Predicted effects of sequence edits on an antibody Fv against a DUF4143 domain-containing protein from Cyclonatronum

Target, the DUF4143 domain-containing protein (the stretch shown may be one domain of it): MKKATPSQKKVLSQLIFIESFNTLMSETGLQRGELRDDLIQLINADFIHVFEPATFRQVYAYDSDRLDLFCFRATSRGLAQR
Starting binder, an antibody Fv with its heavy (H:) and light (L:) variable domains: VH: EVQLVESGGGVVQPGRSLRLSCAASEFTDRLIVDHWVRQAPGKGLEWVALISVIGGVKYYADSVKGRFTISRDNSKNTLYLQMNSLRAEDTAVYYCAREEFDRIDPYDGMEVWGQGTTVTVSS VL: EIVMTQSPAFMSATPGDKVNISCKASQDISKALNWYQQKPGEAAIFIIQEASKRRPGISPRFSGSGYGTDFTLTINNIESEDAAYYFCLQDDKSPFTFGGGTKVEIK

Here is the predicted structure of the unmutated complex.
């Protein structure tokens, strides 16, 4: 089980409720590339899930270069890392 | 209990522009996806566009992409449809419709609809 | 774009009948299929969510089934107030698309 990094914990703290990529960028202060890399690692660790913003259905396949098209929410395991 | 009221319909010549408005009676802290749906005389329903409150995501039907712009002014609780380069086939009753989602269980559908506003495009 | 094909386009029914309306998707949409009822001159009413979940306040005479590409709206013990157009809508992938509609008349 991986432990969340300090920047990843900052992201997780913003994902108690579902939030967009752009909101995460503004609230965490992370640059686009930093946020993208943190989100990929958090998804792979099952600390967050990905959702379609038009339907709010969970997405299991996505283009990692286009995470800006989605929104996210922390899992119980992810929230425990904060 | 939210009510949606459309306005801005009318008769216009092809190639002209028109802006539709949809006023919502109540503000909400729920997640919202607003839609425009149209119905040509004697025809079925056609989905036109949506705007999600989260992420600023906008999607359009292929038939209107590049000509129509959906937008929302949250301070006025009002949804808009800017329709440019109008064509005869855009003649329809235009409805706004709303999905509201619980932040915990975020799936729903177009529960609330307005009464419609009529757009006629003719020479 | 996902094409939704409804059949029949129209039907006539007698009060008390059981009516089935078919909706077929051009590709797998799992259960992302909603049903709407529209009476002439009115806005649509949302009746069935996610292929089979009846919305609050909708008569238990209405039910939905299906998964993947083939979906059915069923109206049991049809009544005169059920005369309307019925539309399926897929919301699996943008652009969202309606079926062509089914007009139901009651004798």
């Amino acid at each position: 089980m991986k432990k969340a990094t300090p920047s990843q914990k900052k992201v997780l703290s913003q994902l108690i409720f579902i939030e967009s990529f752009n909101t995460l960028m503004s609230e965490t202060g992370l640059q686009r590339g930093e946020l993208r890399d943190d989100l990929i690692q958090l998804i792979n660790a099952d600390f967050i899930h990905v959702f379609e913003p038009a339907t709010f259905r969970q997405v299991y396949a996505y283009d990692s270069d286009r995470l800006d098209l989605f929104c996210f929410r922390a899992t119980s395991r992810g929230l425990a890392q904060r | 209990e939210v009510q949606l009221v459309e306005s801005g319909g009318g008769v216009v010549q092809p190639g002209r522009s028109l802006r539709l408005s949809c006023a919502a009676s109540e503000f909400t802290d729920r997640l919202i996806v607003d839609h425009w749906v149209r119905q040509a005389p004697g025809k079925g329903l056609e989905w036109v566009a949506l705007i999600s409150v989260i992420g600023g995501v906008k999607y359009y039907a292929d038939s209107v992409k590049g000509r129509f712009t959906i937008s929302r002014d949250n301070s006025k609780n009002t949804l808009y449809l800017q329709m440019n380069s109008l064509r005869a086939e855009d003649t329809a009753v235009y409805y706004c419709a709303r999905e509201e989602f619980d932040r915990i269980d975020p799936y729903d559908g177009m529960e609330v609809w307005g009464q419609g506003t009529t757009v006629t495009v003719s020479s | 774009e996902i094409v939704m094909t409804q059949s029949p386009a129209f039907m006539s029914a007698t009060p008390g009948d059981k009516v089935n309306i078919s909706c077929k998707a051009s590709q797998d949409i799992s259960k992302a299929l909603n049903w709407y009822q529209q009476k002439p001159g009115e806005a649509a009413i949302f009746i069935i969510q996610e292929a089979s979940k009846r919305r609050p306040g909708i008569s238990p005479r209405f039910s939905g089934s299906g998964y993947g590409t083939d979906f059915t709206l069923t109206i049991n013990n049809i009544e005169s107030e059920d005369a309307a157009y019925y539309f399926c809508l897929q919301d699996d992938k943008s652009p969202f698309t309606f079926g062509g509609g089914t007009k139901v008349e009651i004798k």

Numbering ran sequentially along each chain as shown. Residues prefixed H: or L: belonged to the binder; those without a prefix belonged to the target. Everything reported here, structures and outcomes alike, was computed, and nothing was measured. Whether any of these designs truly binds is unknown.

The site on the target was mostly loop: Ile16 to Ser20 and Pro53 to Arg57, with Phe70 alongside. Strand residues Phe51, Cys71 and Arg73 and helix residues Asp68 and Leu69 completed it. Its surface was largely greasy, centred on Phe17, Ile18, Pro53, Ala54 and Phe56, with charges at Glu19, Arg57 and Arg73.

In the starting model the heavy chain covered the greasy part. H:Ile54 reached the most target residues, H:Leu31, H:Phe101 and H:Pro106 lay against Phe56, and H:Val33, H:Leu50 and H:Tyr59 met Ala54. The light chain worked at the edge, where L:Glu50 and L:Asp91 formed salt bridges with Arg57. Each step below edited the current lead, which at first was this starting design.

The first step introduced H:Ile54Leu, and what resulted was a predicted decline in binding. The current lead was kept. H:Ile54, in CDR-H2, had packed against Ile18, Glu19, Ser20, Pro53, Phe56 and Cys71. The leucine variant could not be placed with confidence, so its contacts are unknown. The two side chains are equally greasy and equal in size, which suggests that the branching of isoleucine suited this pocket better.

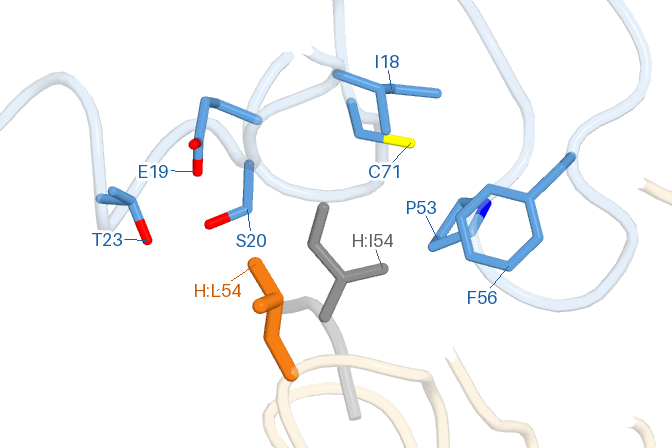
Close-up of H:Ile54Leu laid onto the earlier design's pose, with the old side chain in gray, the new one in orange and target residues including Ile18, Pro53 and Phe56 in blue. In every panel, a dashed line is a polar contact in that particular model; some don't hold up in repeat predictions, and the text doesn't count them.

As a variant of the current lead, H:Leu50Trp/L:Asp91Thr was predicted to be a weaker binder of the target, and it was not carried forward. H:Leu50, in CDR-H2, had rested on Ala54. L:Asp91, in CDR-L3, had held Arg57 through a salt bridge and a hydrogen bond from its own backbone. No reliable pose emerged for the pair. Threonine carries no charge and cannot form that salt bridge, a likely part of the loss, though the tryptophan's share could not be separated.

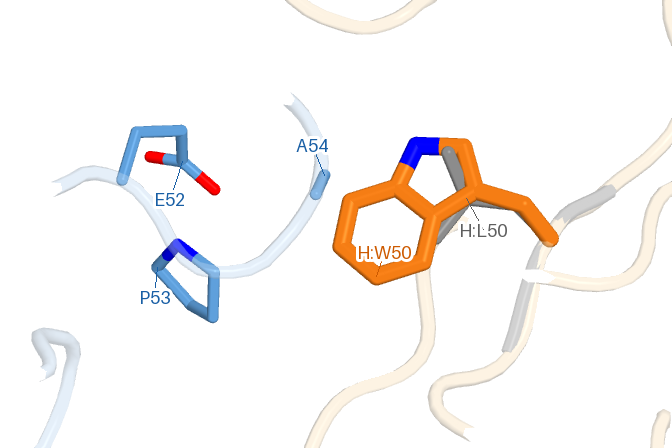
Close-up of H:Leu50Trp laid onto the earlier design's pose, near target residues Glu52, Pro53 and Ala54.

Binding to the target was then examined for H:Tyr59Arg/H:Pro106Glu, and the predicted result was a loss relative to the current lead, which stayed in place. H:Tyr59, in CDR-H2, had hydrogen-bonded to Glu52 and packed on Ala54, while H:Pro106, in CDR-H3, had lain against Phe56. The model gave no trustworthy placement for either replacement. A charged glutamate is probably a poor partner for the greasy ring of Phe56, but the two edits were not tested apart.

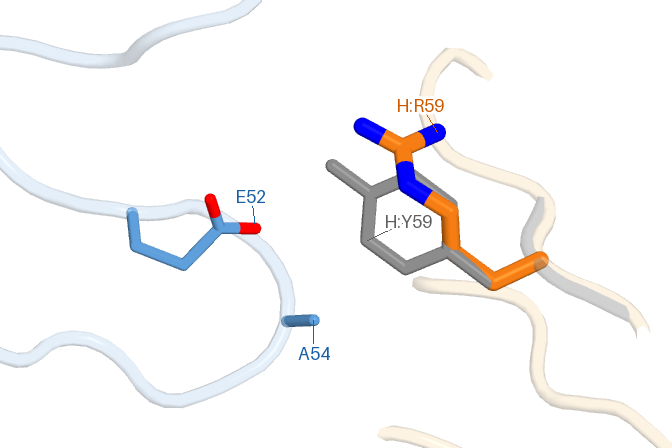
Close-up of H:Tyr59Arg laid onto the earlier design's pose, near target residues Glu52 and Ala54.

Introducing H:Ser52Gln gave a predicted decline in binding, so the current lead was unchanged. H:Ser52 sits in CDR-H2, and its side chain had hydrogen-bonded to the backbone of Pro53. Glutamine is also polar but considerably longer, and its position was not resolved with confidence. The likeliest reason is size, with too little room beside Pro53 for the longer chain.

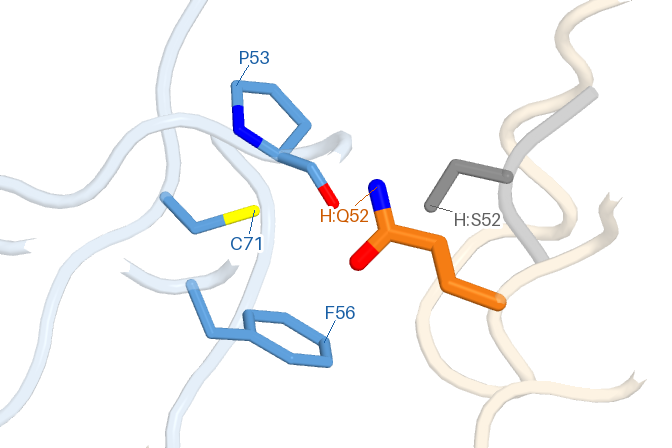
Close-up of H:Ser52Gln near target residues Pro53, Phe56 and Cys71.

As a variant of the current lead, H:Ser52Pro/L:Asp92Gly was predicted to be a weaker binder, and it was set aside. The heavy-chain edit replaced the same serine beside Pro53. L:Asp92, in CDR-L3, had made only slight contact with Arg57. Neither new residue was confidently placed. Proline is rigid and may have disturbed the loop, but the glycine could equally have contributed.

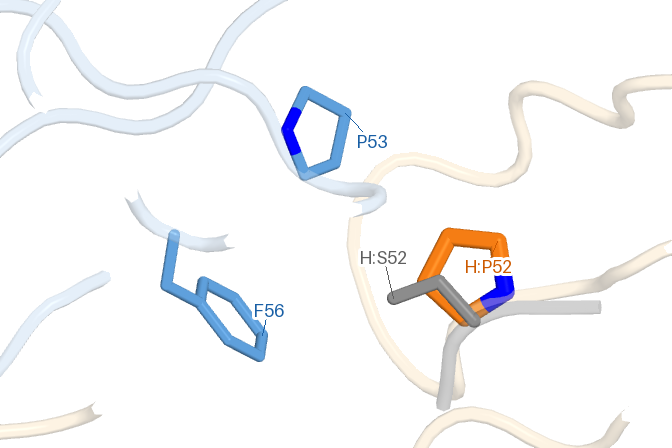
Close-up of H:Ser52Pro near target residues Pro53 and Phe56.

Binding was next examined for H:Leu50Trp/H:Tyr107His, and the predicted result was a loss relative to the current lead, which was retained. The tryptophan again replaced the leucine on Ala54, this time with a different partner. H:Tyr107, in CDR-H3, had packed on Arg57. No dependable pose was available. Both pairs containing H:Leu50Trp were thus predicted to be worse, which hints that the large ring is too bulky next to small Ala54, without proving it.

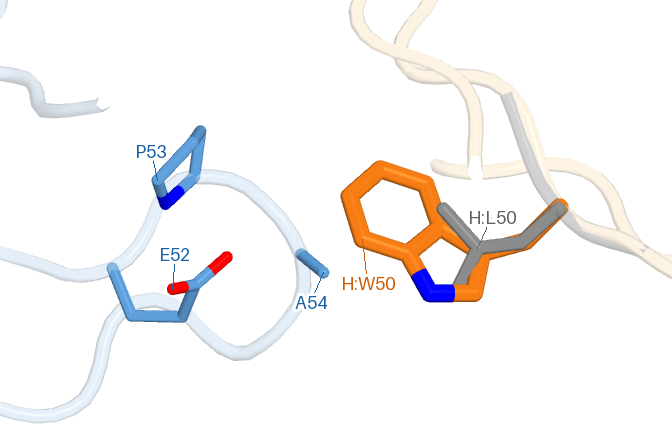
Close-up of H:Leu50Trp, from the pair with H:Tyr107His, laid onto the earlier design's pose near target residues Glu52, Pro53 and Ala54.

Introducing H:Ile54Ser produced a predicted decline in binding, and the current lead stood. This was the same CDR-H2 position that had spanned Ile18, Pro53, Phe56 and their neighbours. The serine could not be modelled in place with confidence. Being small and polar, it offers little greasy surface to cover those residues, which probably accounts for the loss.

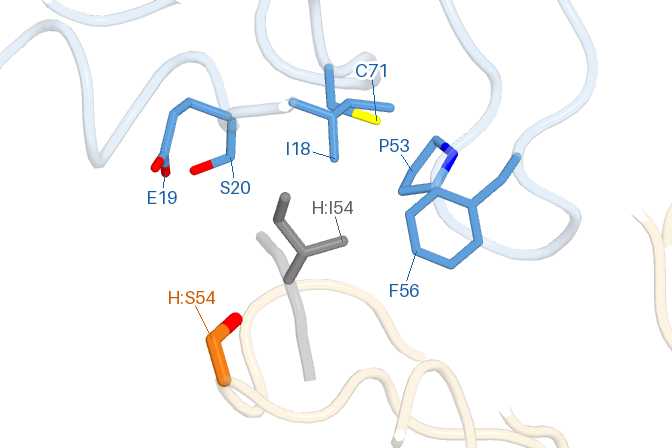
Close-up of H:Ile54Ser laid onto the earlier design's pose, near target residues Ile18, Glu19, Pro53 and Phe56.

As a variant of the current lead, H:Ser52Ala was predicted to be a stronger binder of the target, and it became the new lead. The side-chain hydrogen bond to the backbone of Pro53 disappeared, and the alanine packed on Pro53 instead. Elsewhere, H:Ile104 gained packing on Phe17. A small, nonpolar side chain seems to suit the space beside the proline better than a polar or larger one.

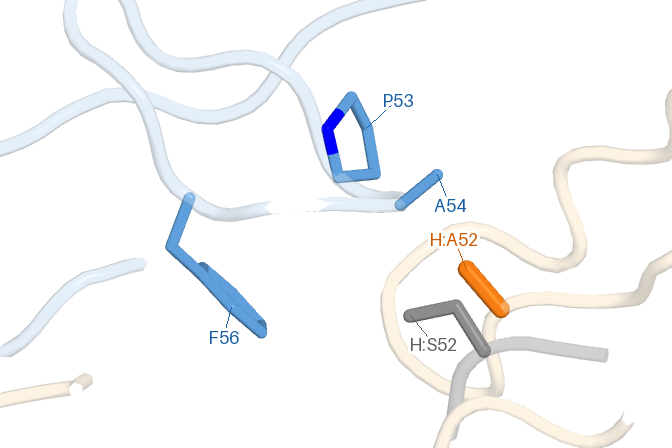
Close-up of H:Ser52Ala near target residues Pro53, Ala54 and Phe56.

Binding was examined for L:Asp92Asn, and the predicted result was a large loss relative to the current lead, which was kept. L:Asp92 had only grazed Arg57, and the asparagine was not placed with confidence. The swap keeps the size almost constant but removes a negative charge near a positive one, which may be the cause. Even so, such a slight contact does not fully explain so large an effect.

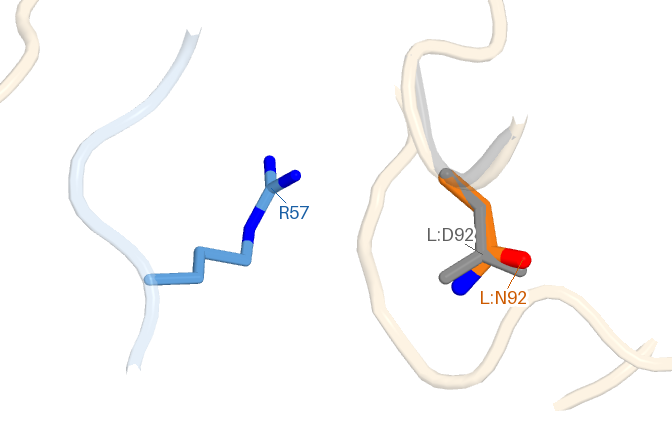
Close-up of L:Asp92Asn laid onto the earlier design's pose, near target residue Arg57.

Introducing H:Tyr107Glu/L:Ala32Trp gave a predicted improvement in binding, and the pair was carried forward. In the lead at that point, H:Tyr107 no longer had a lasting contact with the target, and the glutamate had none either. L:Ala32, in CDR-L1, had only brushed Arg57, whereas the tryptophan packed on it. H:Ile54 lost its packing on Cys71, and L:Glu50 lost its salt bridge with Arg57. The broad aromatic surface over Arg57 probably helped, but the two edits were never separated.

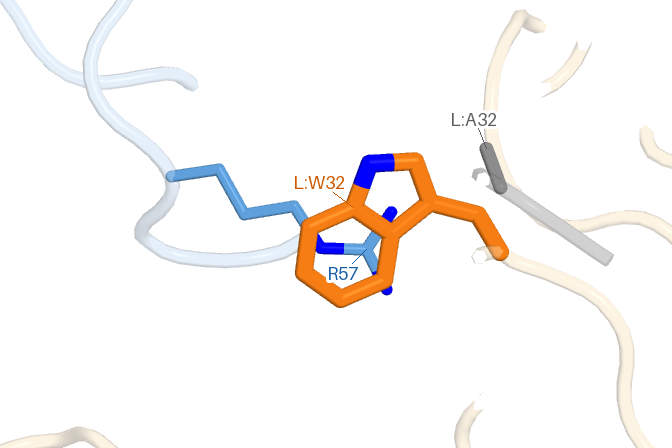
Close-up of L:Ala32Trp near target residue Arg57.

As a variant of the current lead, H:Tyr59Met/H:Arg103Asn was predicted to be a far weaker binder, and it was dropped. The methionine kept its packing on Ala54 but lost the tyrosine's hydrogen bond to Glu52 and its packing there. H:Arg103, in CDR-H3, had formed a salt bridge with Glu19; the asparagine made only slight contact with Phe17 and Ile18. H:Val33 gained packing on Phe56, evidently not enough to compensate. Loss of the charge pairing with Glu19 is a plausible main cause, though the pair was tested only together.

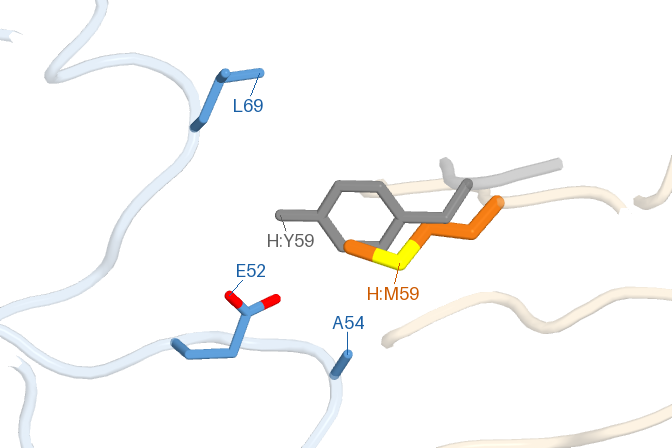
Close-up of H:Tyr59Met near target residues Glu52, Ala54 and Leu69.

Binding was examined for H:Gly55Val/H:Met110Lys, and the predicted result was a gain over the current lead, so the pair became the new lead. H:Gly55, in CDR-H2, had touched Ser20 and Asn22 only lightly; the valine packed on Pro53 and Leu69. Position H:110, in CDR-H3, had no steady target contact before or after. H:Leu31 gained Ile18, H:Val33 gained Phe56 and H:Arg103 gained Phe17. In exchange, H:Ile54 lost Ser20, H:Val57 lost Leu69 and H:Tyr59 lost its hydrogen bond to Glu52. The added greasy surface of valine is the likeliest source of the gain.

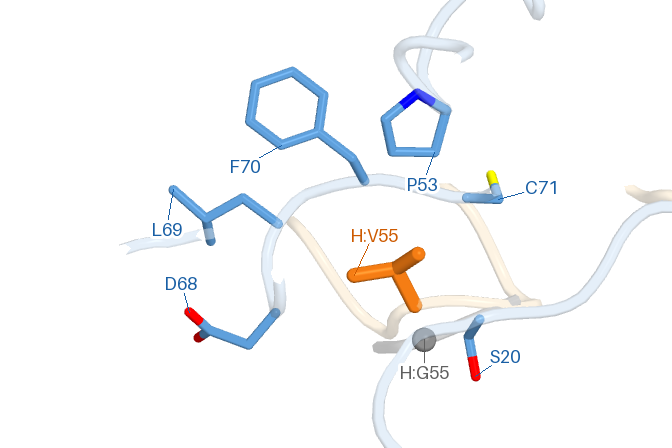
Close-up of H:Gly55Val near target residues Ser20, Pro53, Leu69 and Cys71.

Introducing H:Val55Gly gave a large predicted decline in binding, and the current lead was retained. Packing on Pro53 and Leu69 vanished, leaving only a light touch on Ser20. Because H:Lys110 stayed in place, this step isolated the valine and supported its importance. Glycine has no side chain with which to cover those two residues.

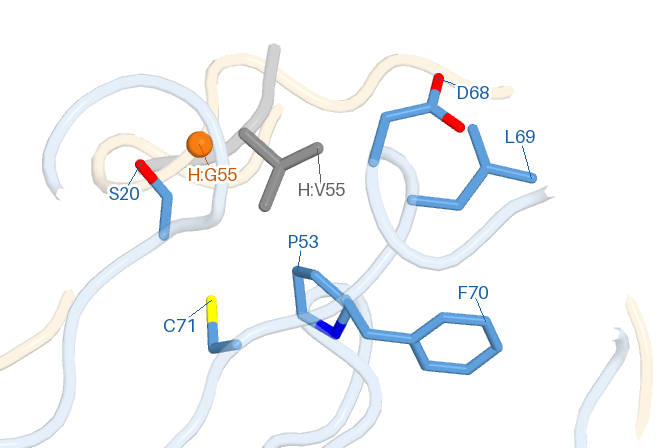
Close-up of H:Val55Gly near target residues Ser20, Pro53, Leu69 and Cys71.

As a variant of the current lead, H:Leu31Pro/H:Val55Gly was predicted to be a far weaker binder, and it was not adopted. H:Leu31, in CDR-H1, had packed on Ile18 and Phe56; the proline kept only Phe56. The glycine again gave up Pro53 and Leu69. H:Arg103 lost a backbone-to-backbone hydrogen bond with Ile18, H:Ile104 lost its packing on Arg73 and H:Pro106 lost Ile18, while H:Ile54 regained Ser20. Losing the valine could account for much of this, so the proline's own effect remains unclear.

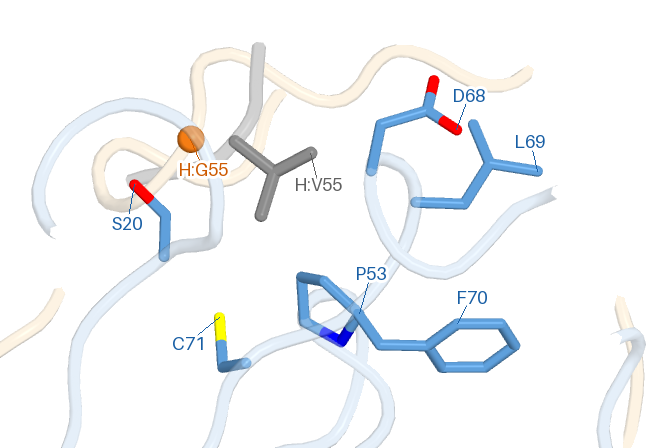
Close-up of H:Val55Gly, from the pair with H:Leu31Pro, near target residues Ser20, Pro53, Leu69 and Cys71.

Binding was examined for H:Asp102Ser/H:Ile104Trp, and the predicted result was a loss relative to the current lead, which was unchanged. H:Asp102 had made slight contact with Ile18, and the serine made no lasting one. H:Ile104 had packed on Phe17 and Arg73; the tryptophan kept Phe17 and the backbone hydrogen bond to Arg73 but not the packing on Arg73. The larger ring may simply fit less well, though the serine could also have contributed.

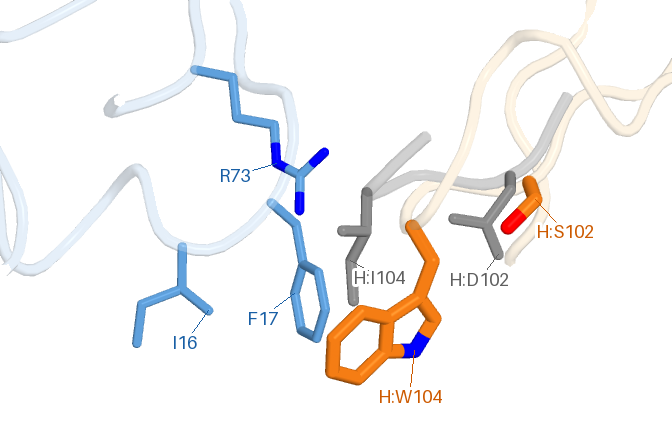
Close-up of H:Ile104Trp and H:Asp102Ser near target residues Ile16, Phe17 and Arg73.

Introducing H:Ala52Ile gave a predicted decline in binding, and the current lead was kept. The isoleucine packed on Pro53 and added Ala54 and Phe56. Meanwhile H:Val33 and H:Leu50 both lost Ala54, and H:Val55 lost Leu69. The bulkier side chain probably displaced its neighbours, so its own new contacts came at their expense.

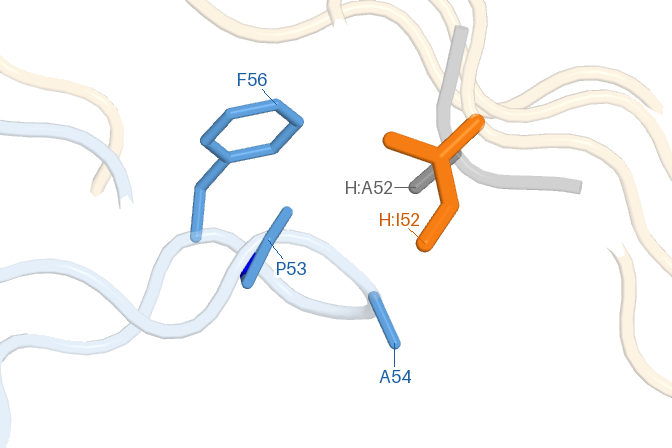
Close-up of H:Ala52Ile near target residues Pro53, Ala54 and Phe56.

As a variant of the current lead, H:Leu31Val/H:Phe101Tyr was predicted to be a weaker binder, and the lead remained in place. The shorter valine lost both Ile18 and Phe56. The tyrosine packed on Ile18 and Phe56, where the phenylalanine had packed on Thr55 and Phe56. H:Ile32 gained Thr55 and Phe56, and H:Ala52 gained Ala54, but H:Val33 lost Ala54 and Phe56 and H:Arg103 lost its backbone hydrogen bond with Ile18. The valine's shorter reach is a reasonable explanation, with the tyrosine's share unresolved.

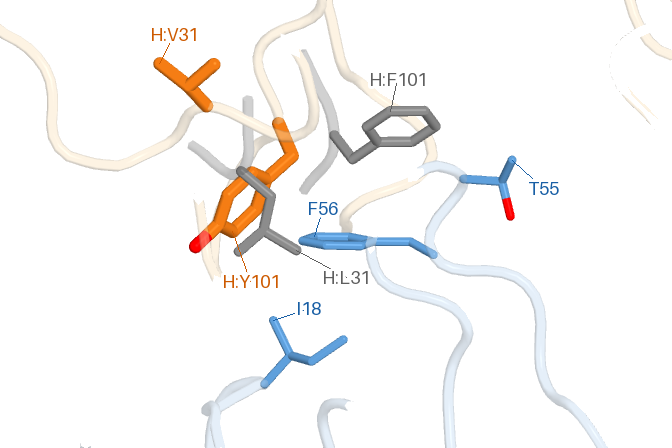
Close-up of H:Phe101Tyr and H:Leu31Val near target residues Ile18, Thr55 and Phe56.

The best design overall was therefore the lead set by H:Gly55Val/H:Met110Lys, which also carried H:Ser52Ala, H:Tyr107Glu and L:Ala32Trp. It was predicted to bind far better than the starting design, and its modelled interface was confident.

Final design, heavy and light variable domains: VH: EVQLVESGGGVVQPGRSLRLSCAASEFTDRLIVDHWVRQAPGKGLEWVALIAVIVGVKYYADSVKGRFTISRDNSKNTLYLQMNSLRAEDTAVYYCAREEFDRIDPEDGKEVWGQGTTVTVSS VL: EIVMTQSPAFMSATPGDKVNISCKASQDISKWLNWYQQKPGEAAIFIIQEASKRRPGISPRFSGSGYGTDFTLTINNIESEDAAYYFCLQDDKSPFTFGGGTKVEIK

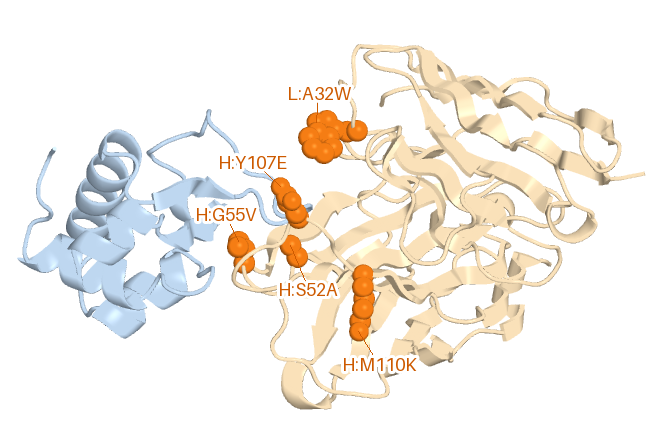
The whole final complex, with the target in pale blue, the binder in pale orange and the side chains that differ from the start shown as orange spheres.

Taken together, the predictions favored a binder that covers the greasy loops closely and meets the charges at their edges. The clearest evidence was in CDR-H2. Position H:54 favored isoleucine over leucine or serine, each tested alone. Position H:55 favored valine, which covers Pro53 and Leu69, over glycine. Position H:52 favored small, nonpolar alanine: serine and isoleucine compared worse directly, as did glutamine against serine, and proline also fared worse, though alongside another edit.

Other positions rested on paired edits and deserve more caution. The predictions favored keeping leucine at H:50 rather than tryptophan, leucine at H:31 to reach Ile18 and Phe56, and phenylalanine at H:101. They also favored arginine at H:103, facing Glu19, and isoleucine at H:104, against Phe17 and Arg73. At H:59 and H:106, the original tyrosine and proline remained the safer choices.

Around Arg57, the predictions favored negative charge and aromatic surface: aspartate at L:91 and L:92, and probably tryptophan at L:32. Only the L:92 asparagine result came from a single edit. The glutamate at H:107 and lysine at H:110 touched nothing steadily, so their value remains open. What the predictions advised against was bulk beside Pro53, lost greasy cover over Pro53 and Leu69, and removal of charges that face Glu19 or Arg57.